# A nanobody against a bacterial helix-turn-helix protein

The surface covered by this nanobody is mostly helical, with small glycines and hydrophobic side chains lying among charged residues and with loops at its edge. It belongs to the target, a bacterial HTH cro/C1-type domain-containing protein. None of the binders was made or assayed, so all structures and outcomes are computed predictions.

Target sequence: MKDLNVAIDINKGMLGVINDMNELNFVDGIKTLNKLYGVTLKALARHTGINYSTLRCMCNTEDKCISNANCREAIQNLKVIYISK

Starting nanobody: QVQLQESGGGLVMTGGSLRLSCAVSGRAEFVPLAAWFRQAPGKEREFVSGMNLIDDSTYSADSVKDRFTISRDKTKNTVYLQMNSLKPEDTAVYYCAASLLDSDRRLRLPQQYAYWGQGTQVTVSS

Residues are numbered sequentially along each chain, without an antibody numbering scheme. Each variant was built on, and compared with, the best design up to that point, called the working design.

## CDR3 and CDR1 on the target helices

The mutation Ser103→Val altered a CDR3 residue that lay against the target's Asp28 and hydrogen-bonded to it. Predicted binding was greatly reduced. No reliable model of the complex emerged, probably because valine placed a branched, nonpolar group where the carboxylate had found a hydroxyl partner.

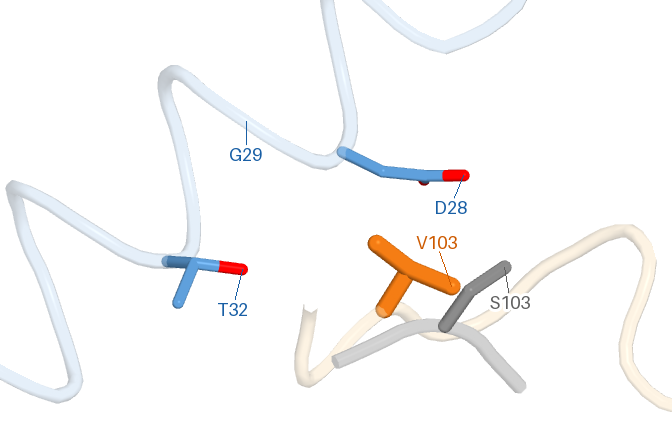
Ser103→Val overlaid on the earlier pose near Asp28, Gly29 and Thr32, with the old side chain gray, the new one orange and target residues blue. Dashes in these pictures mark polar contacts in a single prediction; the text goes by what most predictions agree on, which may be fewer bonds.

Arg27→Leu/Phe30→Asn/Tyr115→Glu changed three contacts together. In CDR1, Arg27 rested on the target's Lys12 and hydrogen-bonded to its backbone, while Phe30 touched Gly13 and Tyr37. In CDR3, Tyr115 lay against Asp20 and hydrogen-bonded to it. The variant underperformed badly in silico, and its placement was uncertain. Removing two aromatic rings and bringing an acid toward Asp20 could both have hurt, but the effects could not be separated.

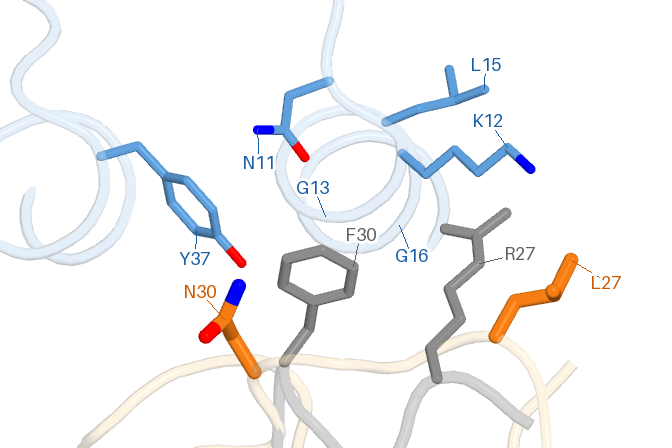
Phe30→Asn and Arg27→Leu overlaid on the earlier pose near target Lys12, Gly13, Gly16 and Tyr37.

Arg27→Ser shortened only the side chain that met the target's Lys12. This was predicted to be severely damaging, and the binder had no dependable position. Arginine's reach and its hydrogen-bonding tip were probably both needed to engage the backbone there.

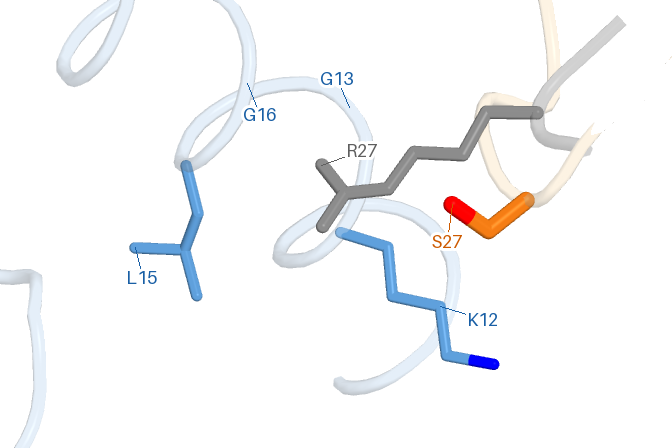
Arg27→Ser beside target Lys12, Gly13, Leu15 and Gly16.

Leu101→Ala trimmed a CDR3 side chain nestled among the target's Val17, Asn25, Asp28 and Gly29. The variant came out behind in the prediction, again without a trustworthy complex. A lone methyl group presumably left this hollow underfilled.

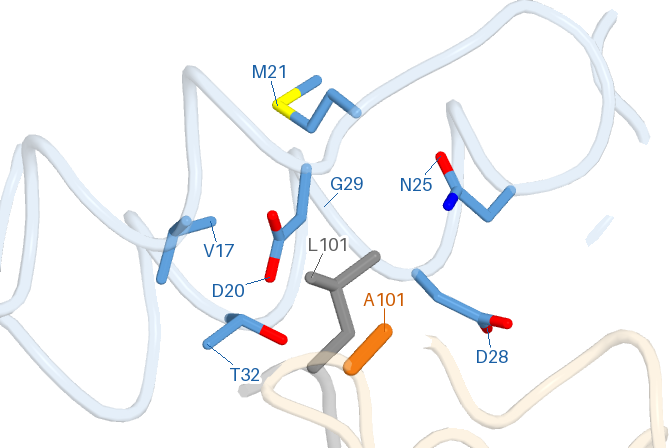
Leu101→Ala overlaid on the earlier pose among target Val17, Asn25, Asp28 and Gly29.

## CDR2 and the CDR3 residues around Asp28 and Thr32

Ser57→Arg lengthened a CDR2 residue that had no consistent contact with the target. Predicted binding improved, and the variant became the working design. The arginine formed no lasting contact either, so the interface did not explain the gain.

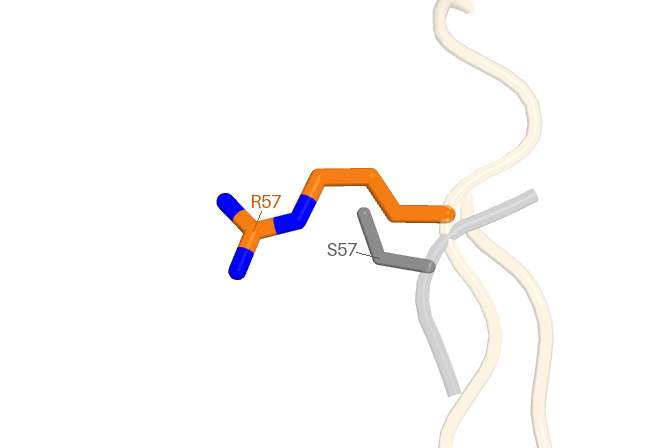
Ser57→Arg, with no target residue near enough to be drawn.

Ile54→Val/Asp102→Arg/Tyr115→Ala involved binder residues that, respectively, touched the target's Leu36, made a backbone hydrogen bond to Thr32 and bonded to Asp20. The combination fell far behind in the prediction and could not be placed reliably. Loss of the tyrosine's ring and hydroxyl was a plausible cause, although no mutation could be singled out.

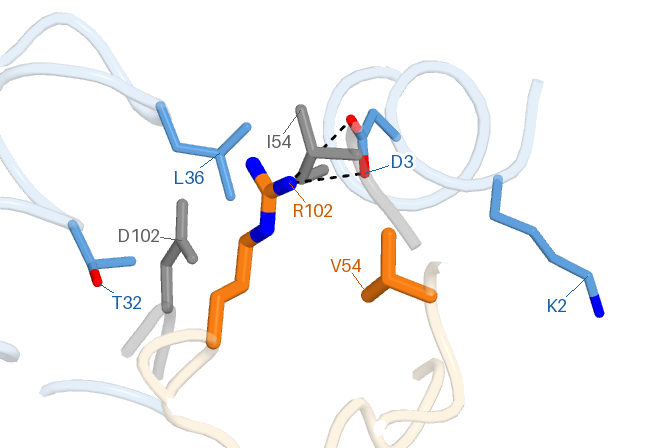
Asp102→Arg and Ile54→Val with target Lys2, Asp3, Thr32 and Leu36.

Arg106→His replaced a CDR3 residue that formed a salt bridge with the target's Asp28. Predicted binding was reduced. Histidine only grazed Asp28 and, being shorter and mostly uncharged, probably could not sustain the ion pair.

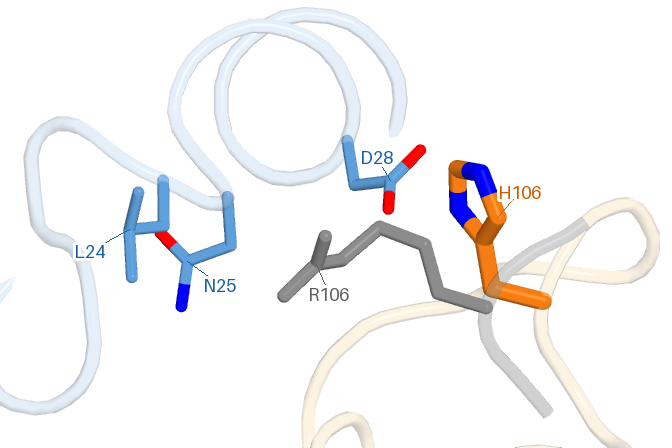
Arg106→His near target Leu24, Asn25 and Asp28.

Asp102→Leu changed the side chain of the residue whose backbone bonded to the target's Thr32. The variant outperformed the working design in silico and replaced it. The backbone bond persisted, although the binder's Ser103 packed less closely on Asp28 and its Asp104 moved near the similarly charged Glu62 of the target. Leucine gained no clear contact, but an uncharged side chain may have been easier to accommodate near Thr32 and Leu36.

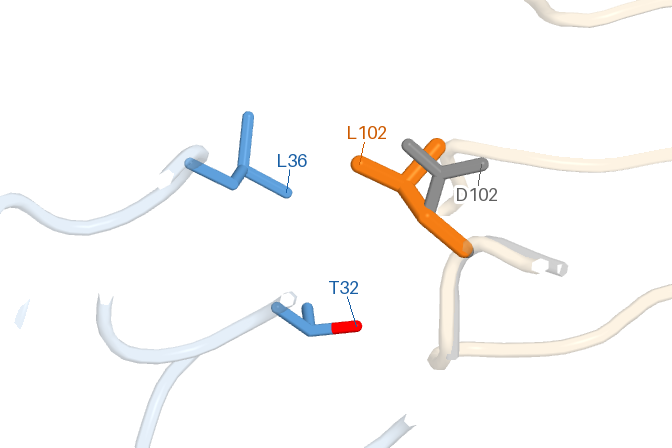
Asp102→Leu beside target Thr32 and Leu36.

## The Gly16–Asp20 face and the surrounding rim

Leu100→Ile rearranged a CDR3 side chain that sat against the target's Gly16. Predicted binding dropped sharply. Isoleucine only brushed Gly16, Val17, Asp20 and Thr32, while the binder's Leu101 lost Gly29 and Tyr115 lost Asp20. New contacts with the target's Ile10, Lys31 and Lys35 did not compensate. Glycine lets a partner approach the helix closely, and branching nearer the backbone probably spoiled that fit.

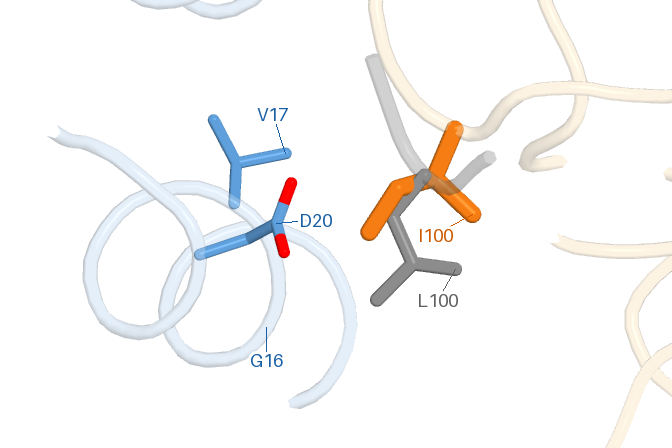
Leu100→Ile facing target Gly16, Val17 and Asp20.

Ala114→Ser added a hydroxyl to a CDR3 residue at the fringe of the target's Asp20. Predicted binding was essentially unchanged, and the working design was retained. Serine remained just as peripheral, apparently gaining no useful bond.

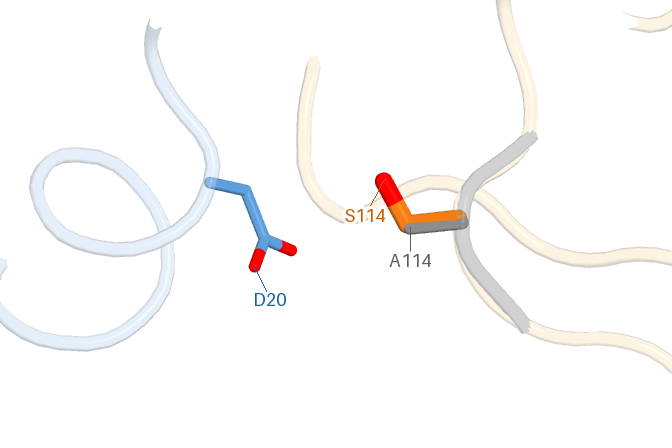
Ala114→Ser near target Asp20.

Ile54→Val, now on its own, removed one carbon from the CDR2 residue touching the target's Leu36. It was predicted to be tolerated but was not adopted. Valine scarcely reached Leu36, which suggested that this contact contributed little.

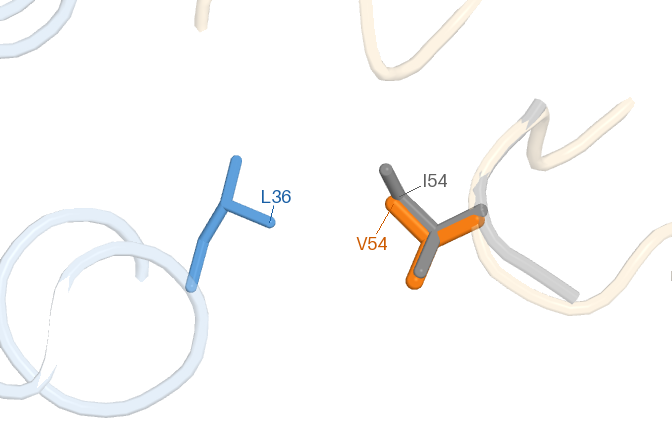
Ile54→Val beside target Leu36.

Arg106→Ile put a branched hydrocarbon in place of the salt-bridge partner of the target's Asp28. The variant underperformed in silico. Isoleucine held no stable contact, and the lost charge pairing was the likely cost.

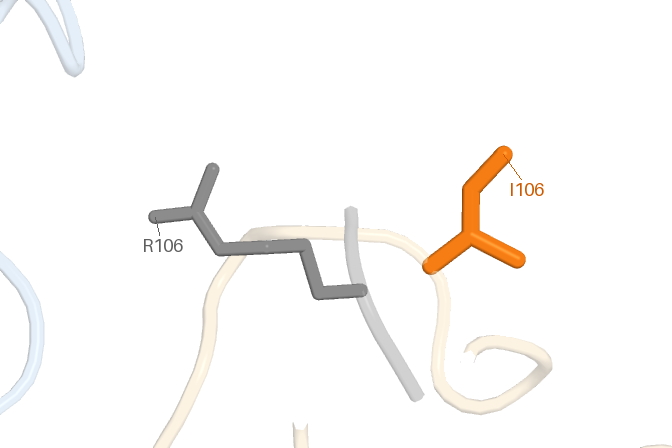
Arg106→Ile, with the old binder overlaid on the new pose and no target residue close enough to show.

Arg106→Asp reversed the charge in the same salt bridge. This was predicted to be damaging. Aspartate stayed clear of the target, and the neighboring Arg105 no longer packed against the target's Glu62. An acid was probably ill suited to a patch already bearing carboxylates.

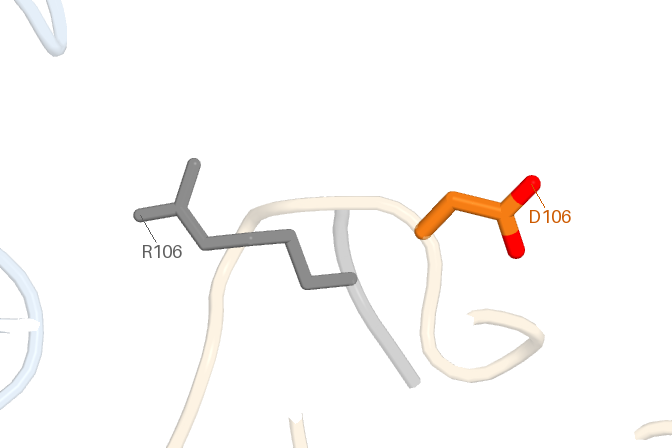
Arg106→Asp, with the old binder overlaid on the new pose and no target residue within drawing distance.

Phe30→Val removed the CDR1 ring, which by then lay on the target's Asp9 and Gly13. The variant came out level in the prediction and was not carried forward. Valine lightly touched Leu36 and Tyr37, and the binder's Arg27 lost its hydrogen bond to the Lys12 backbone. Neither the ring nor that bond appeared indispensable in this background.

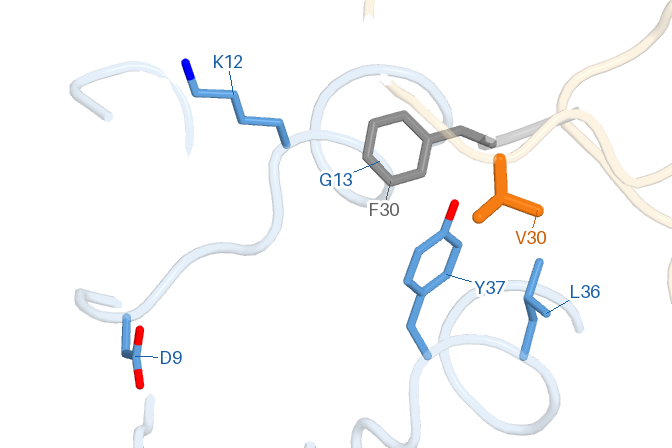
Phe30→Val among target Asp9, Lys12, Gly13, Leu36 and Tyr37.

## The CDR3 flank from Asp20 to the Glu62 loop

Ile54→Val/Gln112→Leu/Ala114→Ser combined mutations at the contact with the target's Leu36 and at two CDR3 residues that skimmed Asp28 and Asp20, respectively. The set was predicted to be advantageous and became the working design. Leu112 settled against Asp28, as did Ser103 once more, while Val54 and Ser114 stayed marginal. The binder's Asp104 and Arg105 made backbone hydrogen bonds to Glu62, and Arg105 gave up its previous bond there. Because the other two mutations had been neutral individually, Leu112 was the likeliest contributor, although it was never introduced alone.

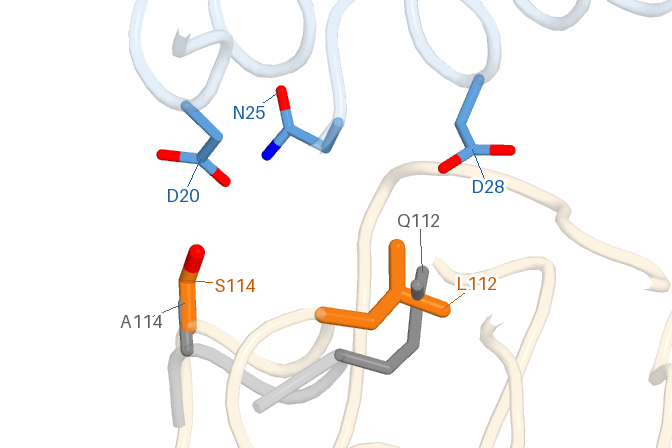
Gln112→Leu and Ala114→Ser with target Asp20, Asn25 and Asp28.

Ser114→Tyr greatly enlarged the residue at the edge of the target's Asp20. The variant came out behind in the prediction. Tyrosine nevertheless lay against Asp20 and hydrogen-bonded to its backbone, as well as to Asn22 and Asn25. These contacts did not account for the decline, though fitting a bulky ring there may have carried a cost.

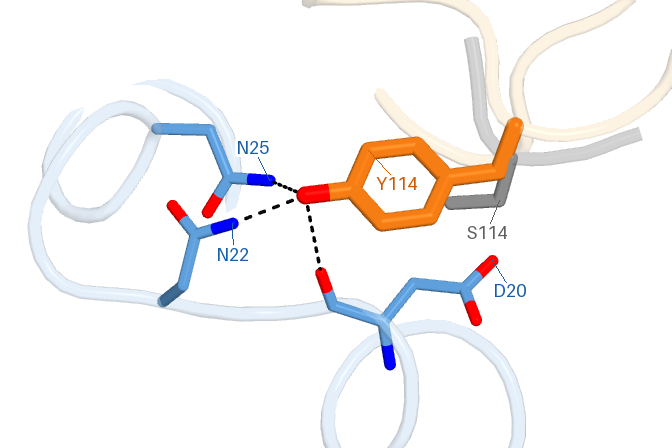
Ser114→Tyr beside target Asp20, Asn22 and Asn25.

Arg106→Met removed the charge from a residue that now packed and paired with the target's Asp28 and bonded to the Glu62 backbone. Predicted binding was about the same, and arginine was kept. Methionine rested on Asn25, while the binder's Arg105 took over the Asp28 salt bridge and bonded to the Leu24 backbone. The backbone bonds to Glu62 were lost. This handover, absent with histidine, isoleucine and aspartate in earlier backgrounds, probably explained the tolerance.

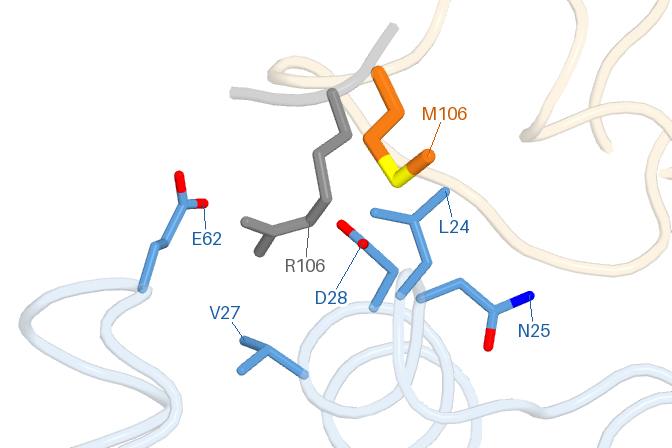
Arg106→Met among target Leu24, Asn25, Val27, Asp28 and Glu62.

Leu112→Asp put an acid where leucine had covered the target's Asp28. Predicted binding was reduced. Aspartate made no persistent contact, and the binder's Phe30, Ser103 and Asp104 lost contacts with Gly13, Asp28 and Glu62, respectively. New salt bridges from Asp104 to Lys31 and from Arg105 to Asp28 did not offset this. Lost packing and repulsion from Asp28 were the probable causes.

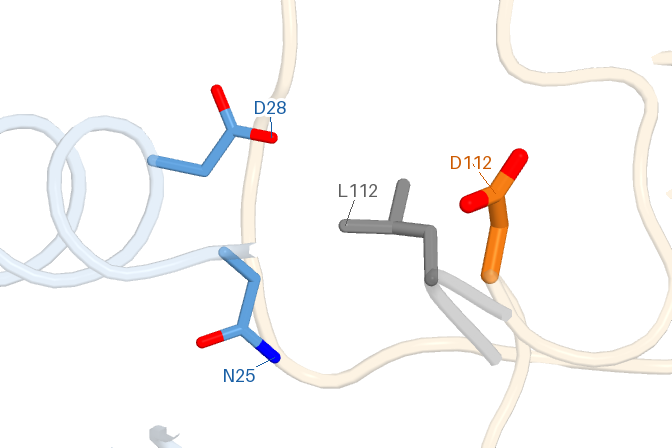
Leu112→Asp near target Asn25 and Asp28.

## The assembled interface

The best design overall carried Ile54→Val/Ser57→Arg/Asp102→Leu/Gln112→Leu/Ala114→Ser. It far outperformed the starting nanobody in silico, and its interface was modelled with confidence.

Final sequence: QVQLQESGGGLVMTGGSLRLSCAVSGRAEFVPLAAWFRQAPGKEREFVSGMNLVDDRTYSADSVKDRFTISRDKTKNTVYLQMNSLKPEDTAVYYCAASLLLSDRRLRLPQLYSYWGQGTQVTVSS

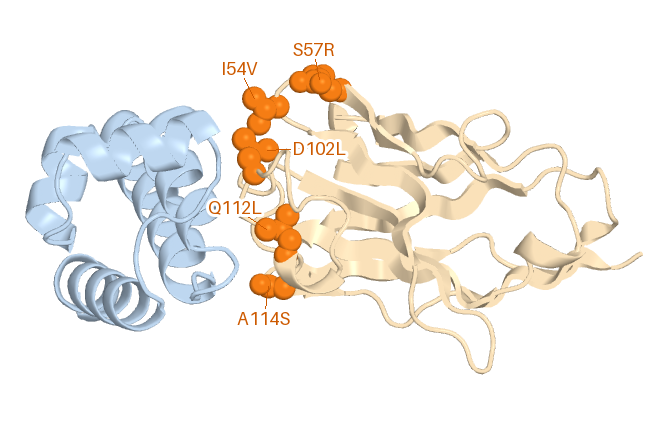
The final complex, with the target pale blue, the binder pale orange and side chains that differ from the start as orange spheres.

The predictions favored an interface carried mainly by CDR3. Leucine suited binder position 100 against the target's Gly16 and position 101 in the hollow by Val17 and Gly29, and it was preferred to aspartate at 102. Around the target's Asp28, they favored a small hydrogen-bond donor at 103, leucine at 112 and an arginine to pair with the carboxylate, supplied by position 106 or in one case by 105. Arg27 was favored against Lys12. Tyr115 on Asp20 also seemed worth keeping, although it was changed only alongside other residues. Arginine at 57 helped for reasons that remained unclear, whereas valine was tolerated at 30 and 54.

The predictions argued against acids at 106 or 112, branching near the backbone at 100 or 103, short side chains at 27 or 101, and a bulky ring at 114.